Student: The target is a plasmid stabilization system protein from Cytophagales: MQYHFEVKEEAADEISDAFTWYEGQKEGLGVEFVNLLEGYFNRITENPLLYPIGSGEERVAVLKRFPYKVVYGIEKETIVVYAVFHTSRNPEDLER

The starting antibody Fv, numbered sequentially along each chain, is: VH: EVQLQQSGPELVKPGASVKISCKASGYTDTNDYENWMKQSPEKSLEWIGEIDLEDGETTDNQKFKAKATLTVDKSSSTAYMQLKSLTSEDSAVYYCARGAFIYWGQGTSVTVSS VL: DIVLTQSPASLAVSLGQRATISCRASESNGFLIQPTFQWYQQKPGQPPKVLIYAASIRVSGVPARFSGSGSGTDFSLNIHPVEEDDIAMYFCQQLRGGSYTFGGGTKLEIK

The two are predicted to dock like this:
């Protein structure tokens, strides 16, 4: 099954914010973060059920290297990334 | 300052194997990936594969999966690439890189001659 | 795999003029996150050296006369003013996680 892939605006903003923060820590670290994250997106696209359900029907992928997680779900034929945020934050506290 | 030092040039016969090393010095974060590239005189750079320096997991370019094996020794901050069953088409300069390709080794020339 | 088509293959410019190198990707990185395009300079006998990462961010120590721009599938490297030290091969690269590809290269020469 070939799924469409969508990143919600809020998640895109979180990715941009993380990129900027990591670039402030070390030159090129933001690119390392985004590149790793895209690897997770590729794996999710290949097998949307790969990562466990975290809350409700949403699935959670916990990133290696970086203390971030990806919250996503499947809406019909579309994989939707709802959030990309720091692991110390509760996903249910995020505005939907 | 991060520096990547690769092992020296190799002159080998067809059918042999070689193992290229890439040792990091300076500030080194094992929470990183190391990439390997091939460059022959008539071709652009080709990506061979990537190894997670923390857990040793690899992602390989399918073209090189039967040719190259990537490993890492965390205790010495050294990564390795083994190339097997060498032919003249494997003659090239091989590079390692880290930090989203910001840090490159100096290159290792491999010449396969009959 | 994303195929990168780099043009021109060879470019000769006078000292002080502008050199523009183009890189076109066969598809965008479909995840709508930071462009993961990099530009390299390579001189004979040396490893490639990153000049620009994230399409437009200059690596520390790279002169301001190098600049990158672009998004989607179309990216450019500009060198202005061109200096003699800029004689080299230039490559683009895309970093789609777990699948990295390079452009075919552009040779820059001084007229």
């Amino acid at each position: 099954m070939q799924y469409h892939f969508e990143v919600k605006e809020e998640a895109a903003d979180e990715i941009s914010d993380a990129f900027t923060w990591y670039e402030g820590q070390k030159e090129g670290l933001g690119v390392e973060f985004v590149n790793l994250l895209e690897g997770y997106f590729n794996r999710i696209t290949e097998n949307p059920l790969l990562y466990p359900i975290g809350s409700g029907e949403e699935r959670v992928a916990v990133l290696k290297r970086f203390p971030y997680k990806v919250v996503y779900g499947i809406e019909k034929e579309t994989i939707v990334v709802y959030a990309v945020f720091h692991t110390s934050r509760n996903p249910e506290d995020l505005e939907r | 300052e991060v520096q990547l030092q690769q092992s020296g040039p190799e002159l080998v016969k067809p059918g042999a194997s070689v193992k290229i090393s890439c040792k990091a010095s300076g500030y080194t974060d094992t929470n990183d990936y190391e990439n390997w590239m091939k460059q022959s005189p008539e071709k652009s750079l080709e990506w061979i594969g990537e190894i997670d320096l923390e857990d040793g997991e690899t992602t390989d370019n399918q073209k090189f999966k039967a040719k190259a094996t990537l490993t890492v020794d965390k205790s010495s901050s050294t990564a390795y690439m083994q190339l097997k069953s060498l032919t003249s088409e494997d003659s090239a300069v091989y590079y390692c890189a880290r930090g989203a390709f910001i840090y490159w080794g100096q290159g290792t020339s491999v010449t396969v001659s009959s | 795999d994303i195929v990168l088509t780099q043009s021109p293959a060879s470019l000769a410019v006078s000292l002080g003029q502008r050199a523009t190198i183009s890189c076109r990707a066969s598809e965008s990185n479909g995840f709508l996150i930071q462009p993961t395009f990099q530009w390299y300079q390579q001189k004979p006998g040396q490893p490639p050296k990153v000049l620009i990462y994230a399409a437009s961010i200059r690596v520390s120590g790279v002169p301001a006369r190098f600049s990158g721009s672009g998004s989607g599938t179309d990216f450019s490297l500009n060198i202005h003013p061109v200096e003699e030290d800029d004689i080299a091969m230039y490559f683009c690269q895309q970093l789609r996680g777990g699948s990295y590809t390079f452009g075919g290269g552009t040779k820059l020469e001084i007229k």

Tutor: All structures and outcomes here are computed predictions rather than measurements.

Student: Does light-chain Y100R sacrifice binding strength?

Tutor: No, predicted strength is about preserved. Light-chain Tyr100 in CDR-L3 hydrogen-bonds to target Asn35, which arginine only grazes. Light-chain Gly97 also loses its backbone bond to target Asn42, so neither bond seems essential. The starting design remains the current lead.

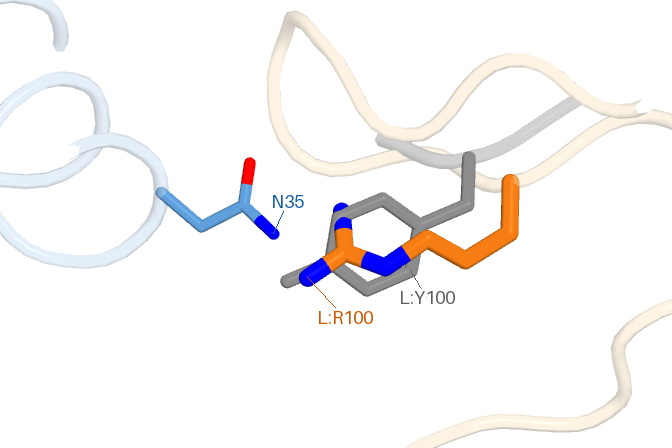
Light-chain Y100R beside target Asn35, with the old side chain gray, the new one orange and target residues blue. Only one of the repeated predictions is pictured each time, with dashes for its possible hydrogen bonds; a bond that most other predictions lack is treated as absent in the text.

Student: Should heavy-chain A100Y be avoided?

Tutor: Yes, predicted binding drops sharply. Heavy-chain Ala100 in CDR-H3 rests against target Val31. Tyrosine instead lies against target Asn35, Leu36 and Gly39 and hydrogen-bonds to Arg43. Despite those new contacts, the ring may simply be too large for alanine's spot.

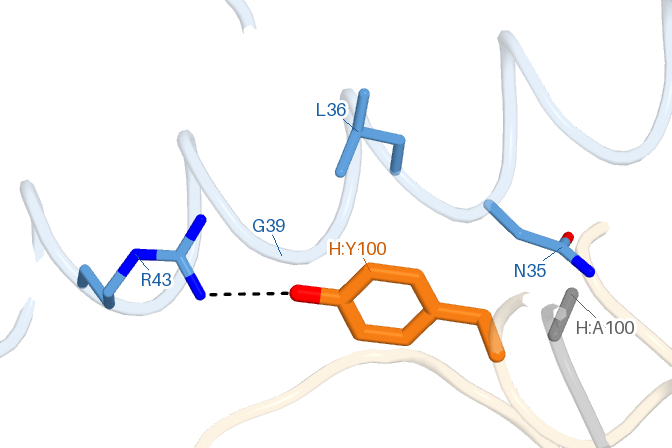
Heavy-chain A100Y with target Asn35, Leu36, Gly39 and Arg43, the old binder superimposed on the new pose.

Student: Does light-chain I33N+Y53A compromise binding relative to the current lead?

Tutor: No, it roughly matches it in the predictions, and the lead stays. In CDR-L1, asparagine gives up isoleucine's contact with target Ile15. Framework Tyr53 of the light chain hydrogen-bonds to target Glu23 and the Gly28 backbone, while alanine keeps only its packing against Val31. The pose shifts and heavy-chain Tyr33 reaches target Tyr40 and Arg43, which may compensate.

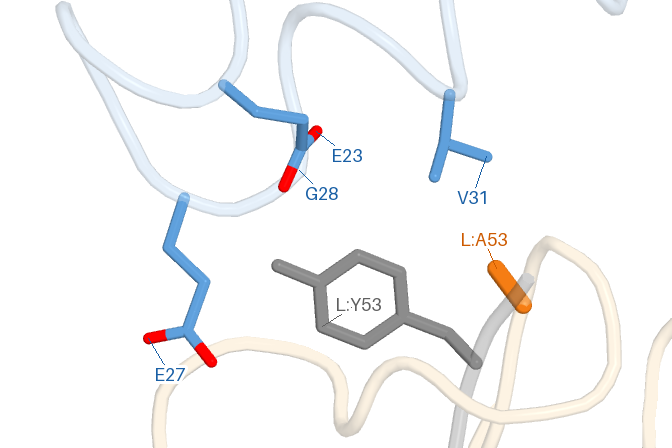
Light-chain Y53A with target Glu23, Glu27, Gly28 and Val31.

Student: After heavy-chain A100N, does the binder attach better than before?

Tutor: No, it is predicted to attach far less well. Asparagine contacts target Glu32 instead of Val31. Since tyrosine also fares badly, the likely preference is for a small nonpolar side chain against this target helix.

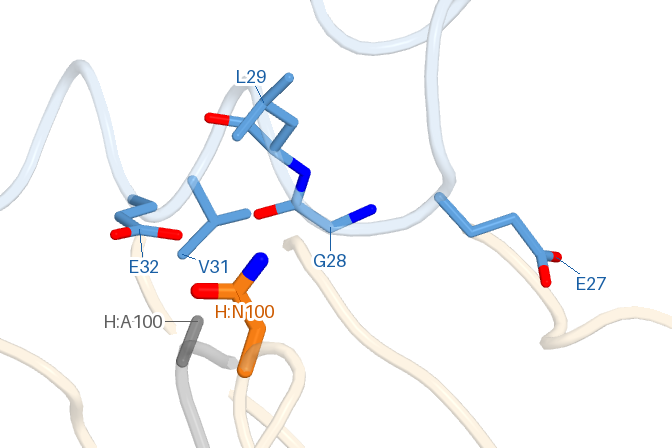
Heavy-chain A100N among target Glu27, Gly28, Val31 and Glu32.

Student: Does light-chain I57T+G97L sacrifice binding strength?

Tutor: Yes, predicted strength falls. Light-chain Ile57 in CDR-L2 makes a hydrophobic contact with target Phe19 that the smaller, more polar threonine loses. In CDR-L3, leucine keeps glycine's backbone bond to target Asn35 and touches Gly39, but drops the bond to Asn42. Either mutation could be responsible.

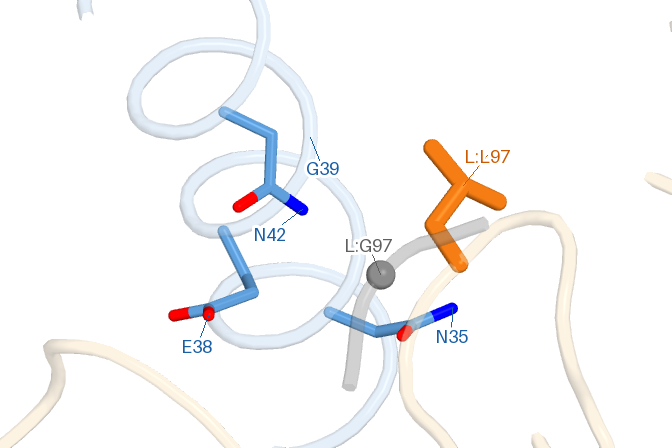
Light-chain G97L with target Asn35, Glu38, Gly39 and Asn42.

Student: Should heavy-chain Y33P + light-chain L95K be avoided?

Tutor: No, it boosts predicted binding and becomes the current lead. In CDR-H1, proline trades tyrosine's contact with target Leu36 for one with Arg65. Light-chain Leu95 hardly reaches the target, whereas lysine hydrogen-bonds to the target's Asn35 backbone and lies against Glu38, whose negative charge plausibly suits it. Heavy-chain Ala100 also gains a backbone bond to target Glu32. This round cannot divide the credit.

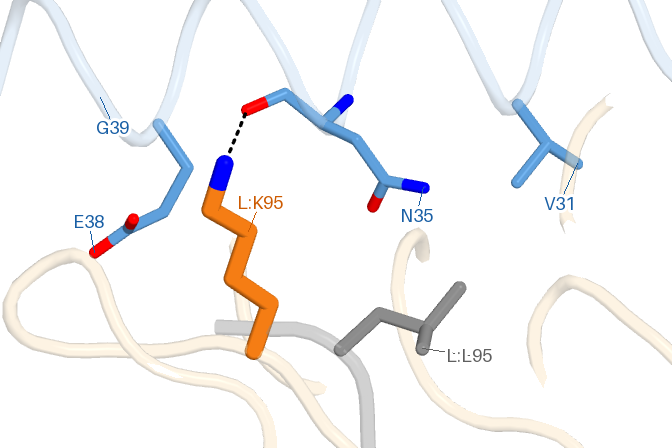
Light-chain L95K with target Val31, Asn35, Glu38 and Gly39.

Student: Does heavy-chain A100H+Y103E compromise binding relative to the current lead?

Tutor: Yes, predicted binding suffers severely. In the lead, heavy-chain Ala100 fits against target Gly28 and Val31, while heavy-chain Tyr103 only brushes target Lys26. The variant cannot be placed reliably, so its contacts are unknown. Crowding by histidine would fit the earlier rounds, though glutamate may contribute.

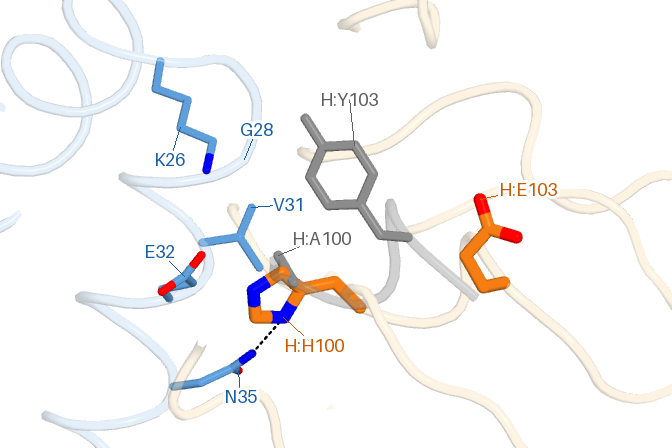
Heavy-chain A100H+Y103E with target Lys26, Gly28, Val31 and Glu32.

Student: Does the binder attach better after heavy-chain D32W+A100F?

Tutor: No, its modelled attachment is much weaker. Tryptophan removes a negative charge near target Glu32 and leans on Lys26. Phenylalanine keeps the backbone bond to target Glu32 and covers Glu27, Gly28 and Val31, while heavy-chain Ile102 loses target Glu27. These contacts hardly explain so large a drop, but once again alanine is replaced by something larger.

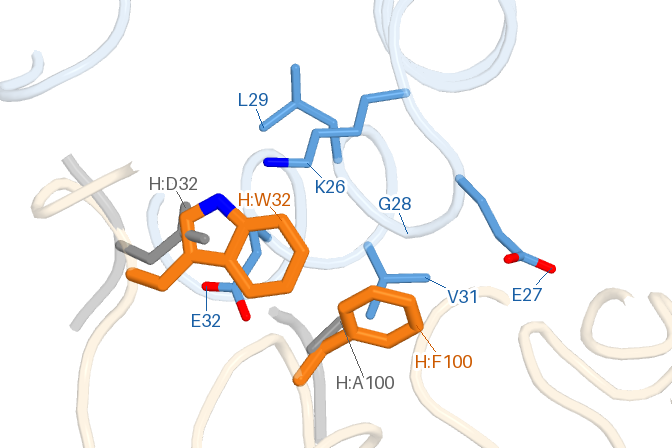
Heavy-chain D32W+A100F with target Lys26, Glu27, Val31 and Glu32.

Student: Does light-chain V59Q+G97P sacrifice binding strength?

Tutor: Yes, a great deal of predicted strength is lost. Glutamine loses valine's faint contact with target Glu27. Light-chain Gly97 now bonds through its backbone to target Glu38, whereas proline sits against target Phe5 and Phe41 in a different pose. Proline restricts the backbone and lacks an amide hydrogen, which may disturb this loop, though its effect isn't isolated.

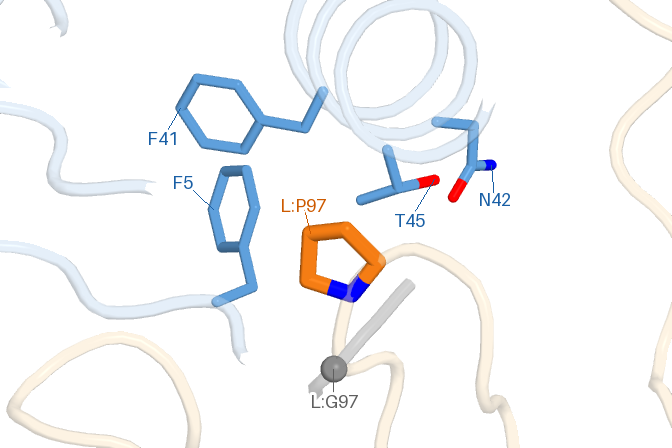
Light-chain G97P with target Phe5, Phe41, Asn42 and Thr45, the old binder superimposed on the new pose.

Student: Should light-chain F31Y+V59F be avoided?

Tutor: No, computed binding improves, and both mutations join the current lead. Light-chain Tyr31 in CDR-L1 keeps phenylalanine's aromatic contacts with target Phe5 and Phe41. In CDR-L2, Phe59 settles against target Glu27, which valine scarcely reaches. That longer reach may help, even as heavy-chain Ala100 and Ile102 lose some packing, but the tyrosine could matter too.

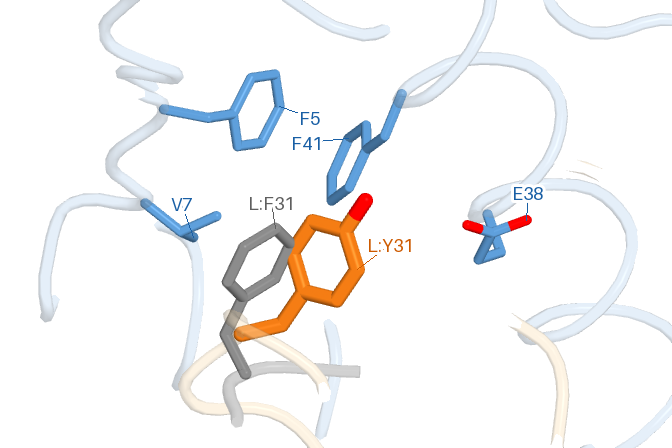
Light-chain F31Y with target Phe5, Val7, Glu38 and Phe41.

Student: Does light-chain F59N+S60Q compromise binding relative to that lead?

Tutor: Yes, it greatly compromises predicted binding. Light-chain Phe59 presses against target Glu27, while light-chain Ser60 hydrogen-bonds to it through both backbone and side chain. Asparagine loses most of the packing, and glutamine keeps only the backbone bond. Together they suggest that holding this target loop matters.

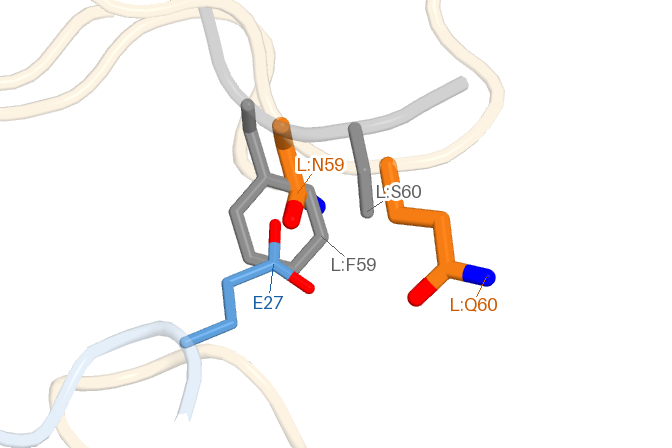
Light-chain F59N+S60Q around target Glu27.

Student: After heavy-chain P33D + light-chain R58Y, does the binder attach better?

Tutor: No, it is expected to attach far less well. In the lead, heavy-chain Pro33 contacts target Arg65, and light-chain Arg58 skims target Glu27. No dependable pose emerges to explain the result. Both mutations make the binder more negative, which might be unwelcome at a site rich in glutamates.

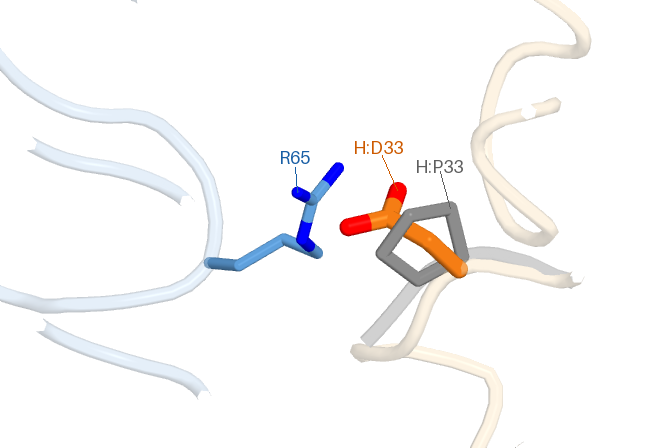
Heavy-chain P33D near target Arg65, the variant superimposed on the earlier design's pose.

Student: Does heavy-chain I102F sacrifice binding strength?

Tutor: No, predicted strength improves, making this the current lead. Isoleucine in CDR-H3 only just reaches target Glu27 and Gly28, while phenylalanine lies against both. Glycine leaves the backbone exposed, which probably suits a flat ring. Light-chain Tyr53 also gains a hydrogen bond to target Glu27, and light-chain Leu32 and Pro35 pick up target Leu37 and Val34. Heavy-chain Asp52 loses a salt bridge to target Arg65, but the net gain belongs to this single mutation.

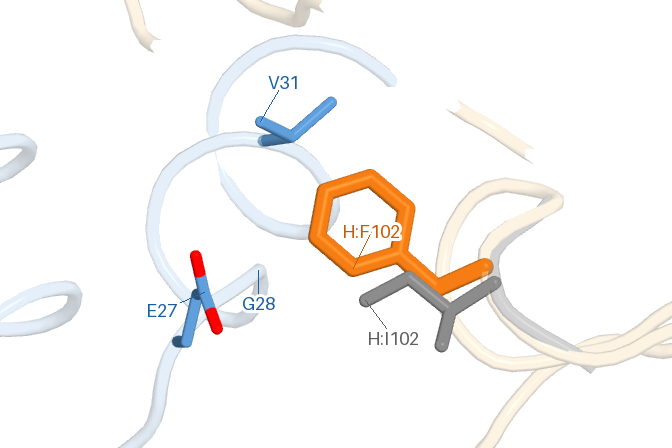
Heavy-chain I102F with target Glu27, Gly28 and Val31.

Student: Should heavy-chain N31D+D32Y be avoided?

Tutor: Not necessarily; it's predicted to be neutral, so the lead is unchanged. At heavy-chain position 31, aspartate remains as marginal to target Arg65 as asparagine. Tyrosine removes the like-charge pairing with target Glu32 and hydrogen-bonds to Lys26, but heavy-chain Ala100 loses its packing against that glutamate. The effects may cancel.

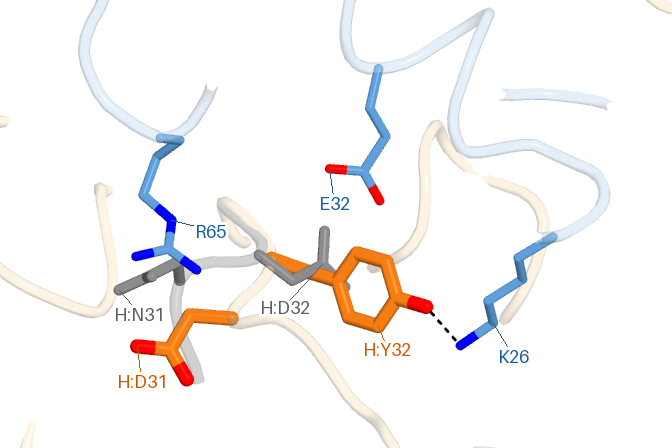
Heavy-chain N31D+D32Y with target Lys26, Glu32 and Arg65.

Student: Does heavy-chain Y103R + light-chain G97K compromise binding relative to the current lead?

Tutor: No, modelled binding about matches it, and neither is kept. Heavy-chain Tyr103 only grazes target Lys26, and arginine finds no lasting partner. Light-chain Lys97 retains glycine's backbone bond to target Glu38, so this position can apparently accept a side chain. The salt bridge from heavy-chain Asp52 to target Arg65 returns without evident benefit.

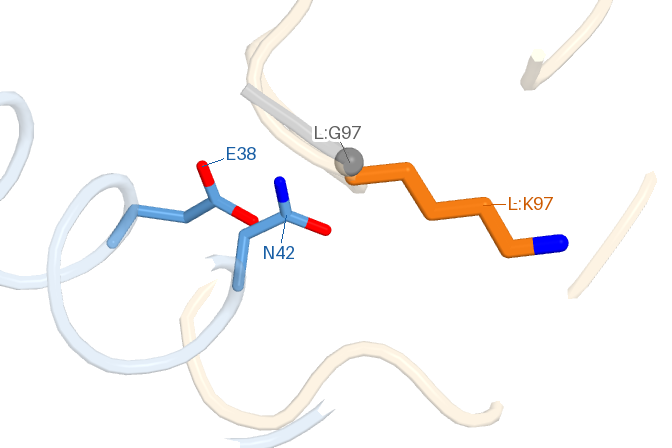
Light-chain G97K with target Glu38 and Asn42.

Student: Does the binder attach better after light-chain Y31F+K95L?

Tutor: No, it is predicted to attach less well. Both mutations restore starting residues. Light-chain Tyr31 by now rests on target Val7, Ala12 and Ile15, while phenylalanine returns to Phe5, Glu38, Phe41 and Asn42. Leucine still touches target Asn35 but loses lysine's hydrogen bond and its contact with Glu38. Light-chain Gly98 loses its bond to that glutamate too. At least one of the replaced residues seems useful.

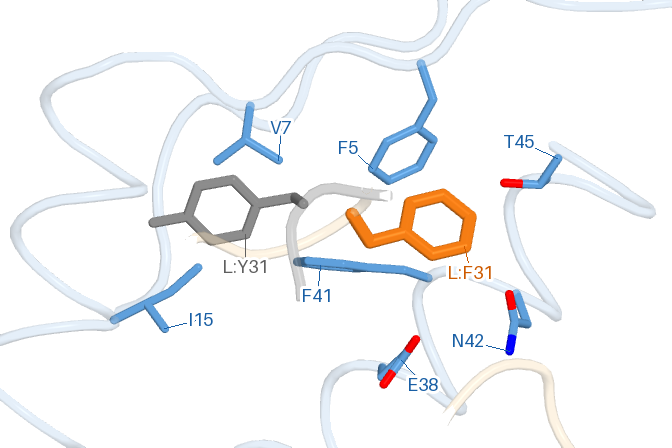
Light-chain Y31F with target Phe5, Val7, Ile15, Glu38, Phe41 and Asn42.

Student: Does heavy-chain P33F + light-chain Y53G sacrifice binding strength?

Tutor: Yes, predicted strength falls steeply. Proline now hardly meets target Arg65, whereas phenylalanine reaches Leu36, Tyr40, Arg43 and Lys64. Glycine loses tyrosine's hydrogen bonds to target Glu23 and Glu27. The pose shifts, and heavy-chain Asp55 and Glu57 lose their salt bridges to target Lys64, though heavy-chain Glu54 gains one. Since the earlier pair containing light-chain Y53A is tolerated, losing tyrosine may not be the whole explanation.

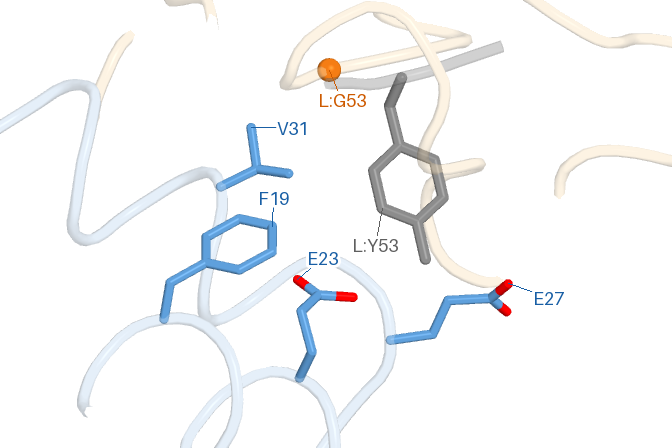
Light-chain Y53G with target Phe19, Glu23, Glu27 and Val31.

Student: Which design is best overall?

Tutor: The one carrying heavy-chain Y33P+I102F and light-chain F31Y+V59F+L95K. Its predicted binding is far better than the starting design's, and its interface is modelled with confidence. Its sequence is: VH: EVQLQQSGPELVKPGASVKISCKASGYTDTNDPENWMKQSPEKSLEWIGEIDLEDGETTDNQKFKAKATLTVDKSSSTAYMQLKSLTSEDSAVYYCARGAFFYWGQGTSVTVSS VL: DIVLTQSPASLAVSLGQRATISCRASESNGYLIQPTFQWYQQKPGQPPKVLIYAASIRFSGVPARFSGSGSGTDFSLNIHPVEEDDIAMYFCQQKRGGSYTFGGGTKLEIK

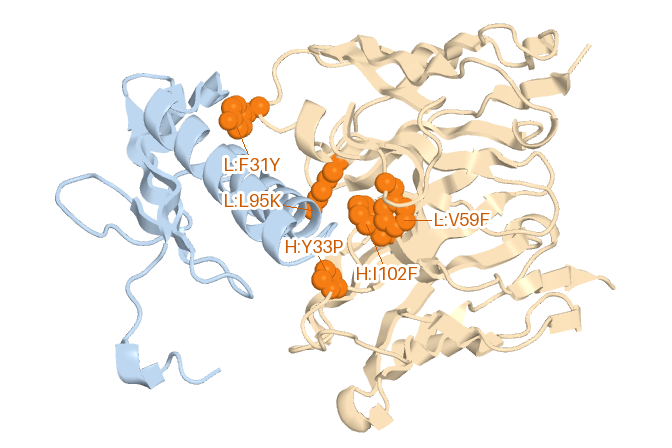
The whole final complex, with the target pale blue, the binder pale orange and side chains that differ from the start as orange spheres.

Student: What does this target want from a binder?

Tutor: The predictions favor surrounding the target's Glu27 and Gly28 loop with aromatic rings, at heavy-chain Phe102 and light-chain Phe59, and with hydrogen-bonding hydroxyls, at light-chain Tyr53 and Ser60. Of these, only Phe102 has its benefit shown alone.

Along the neighbouring helix, they favor small heavy-chain Ala100 against target Val31, positive light-chain Lys95 by target Asn35 and Glu38, and backbone bonds from light-chain Gly97 and Gly98. Light-chain Tyr31, Leu32 and Ile57 cover hydrophobic patches, while acidic heavy-chain Asp52, Asp55 and Glu57 pair with target Lys64.

Above all, they argue against enlarging heavy-chain Ala100. With less certainty, because the mutations come in pairs, they disfavor proline at light-chain 97, aspartate or phenylalanine in place of heavy-chain Pro33, and loosening the hold of light-chain Phe59 and Ser60 on target Glu27.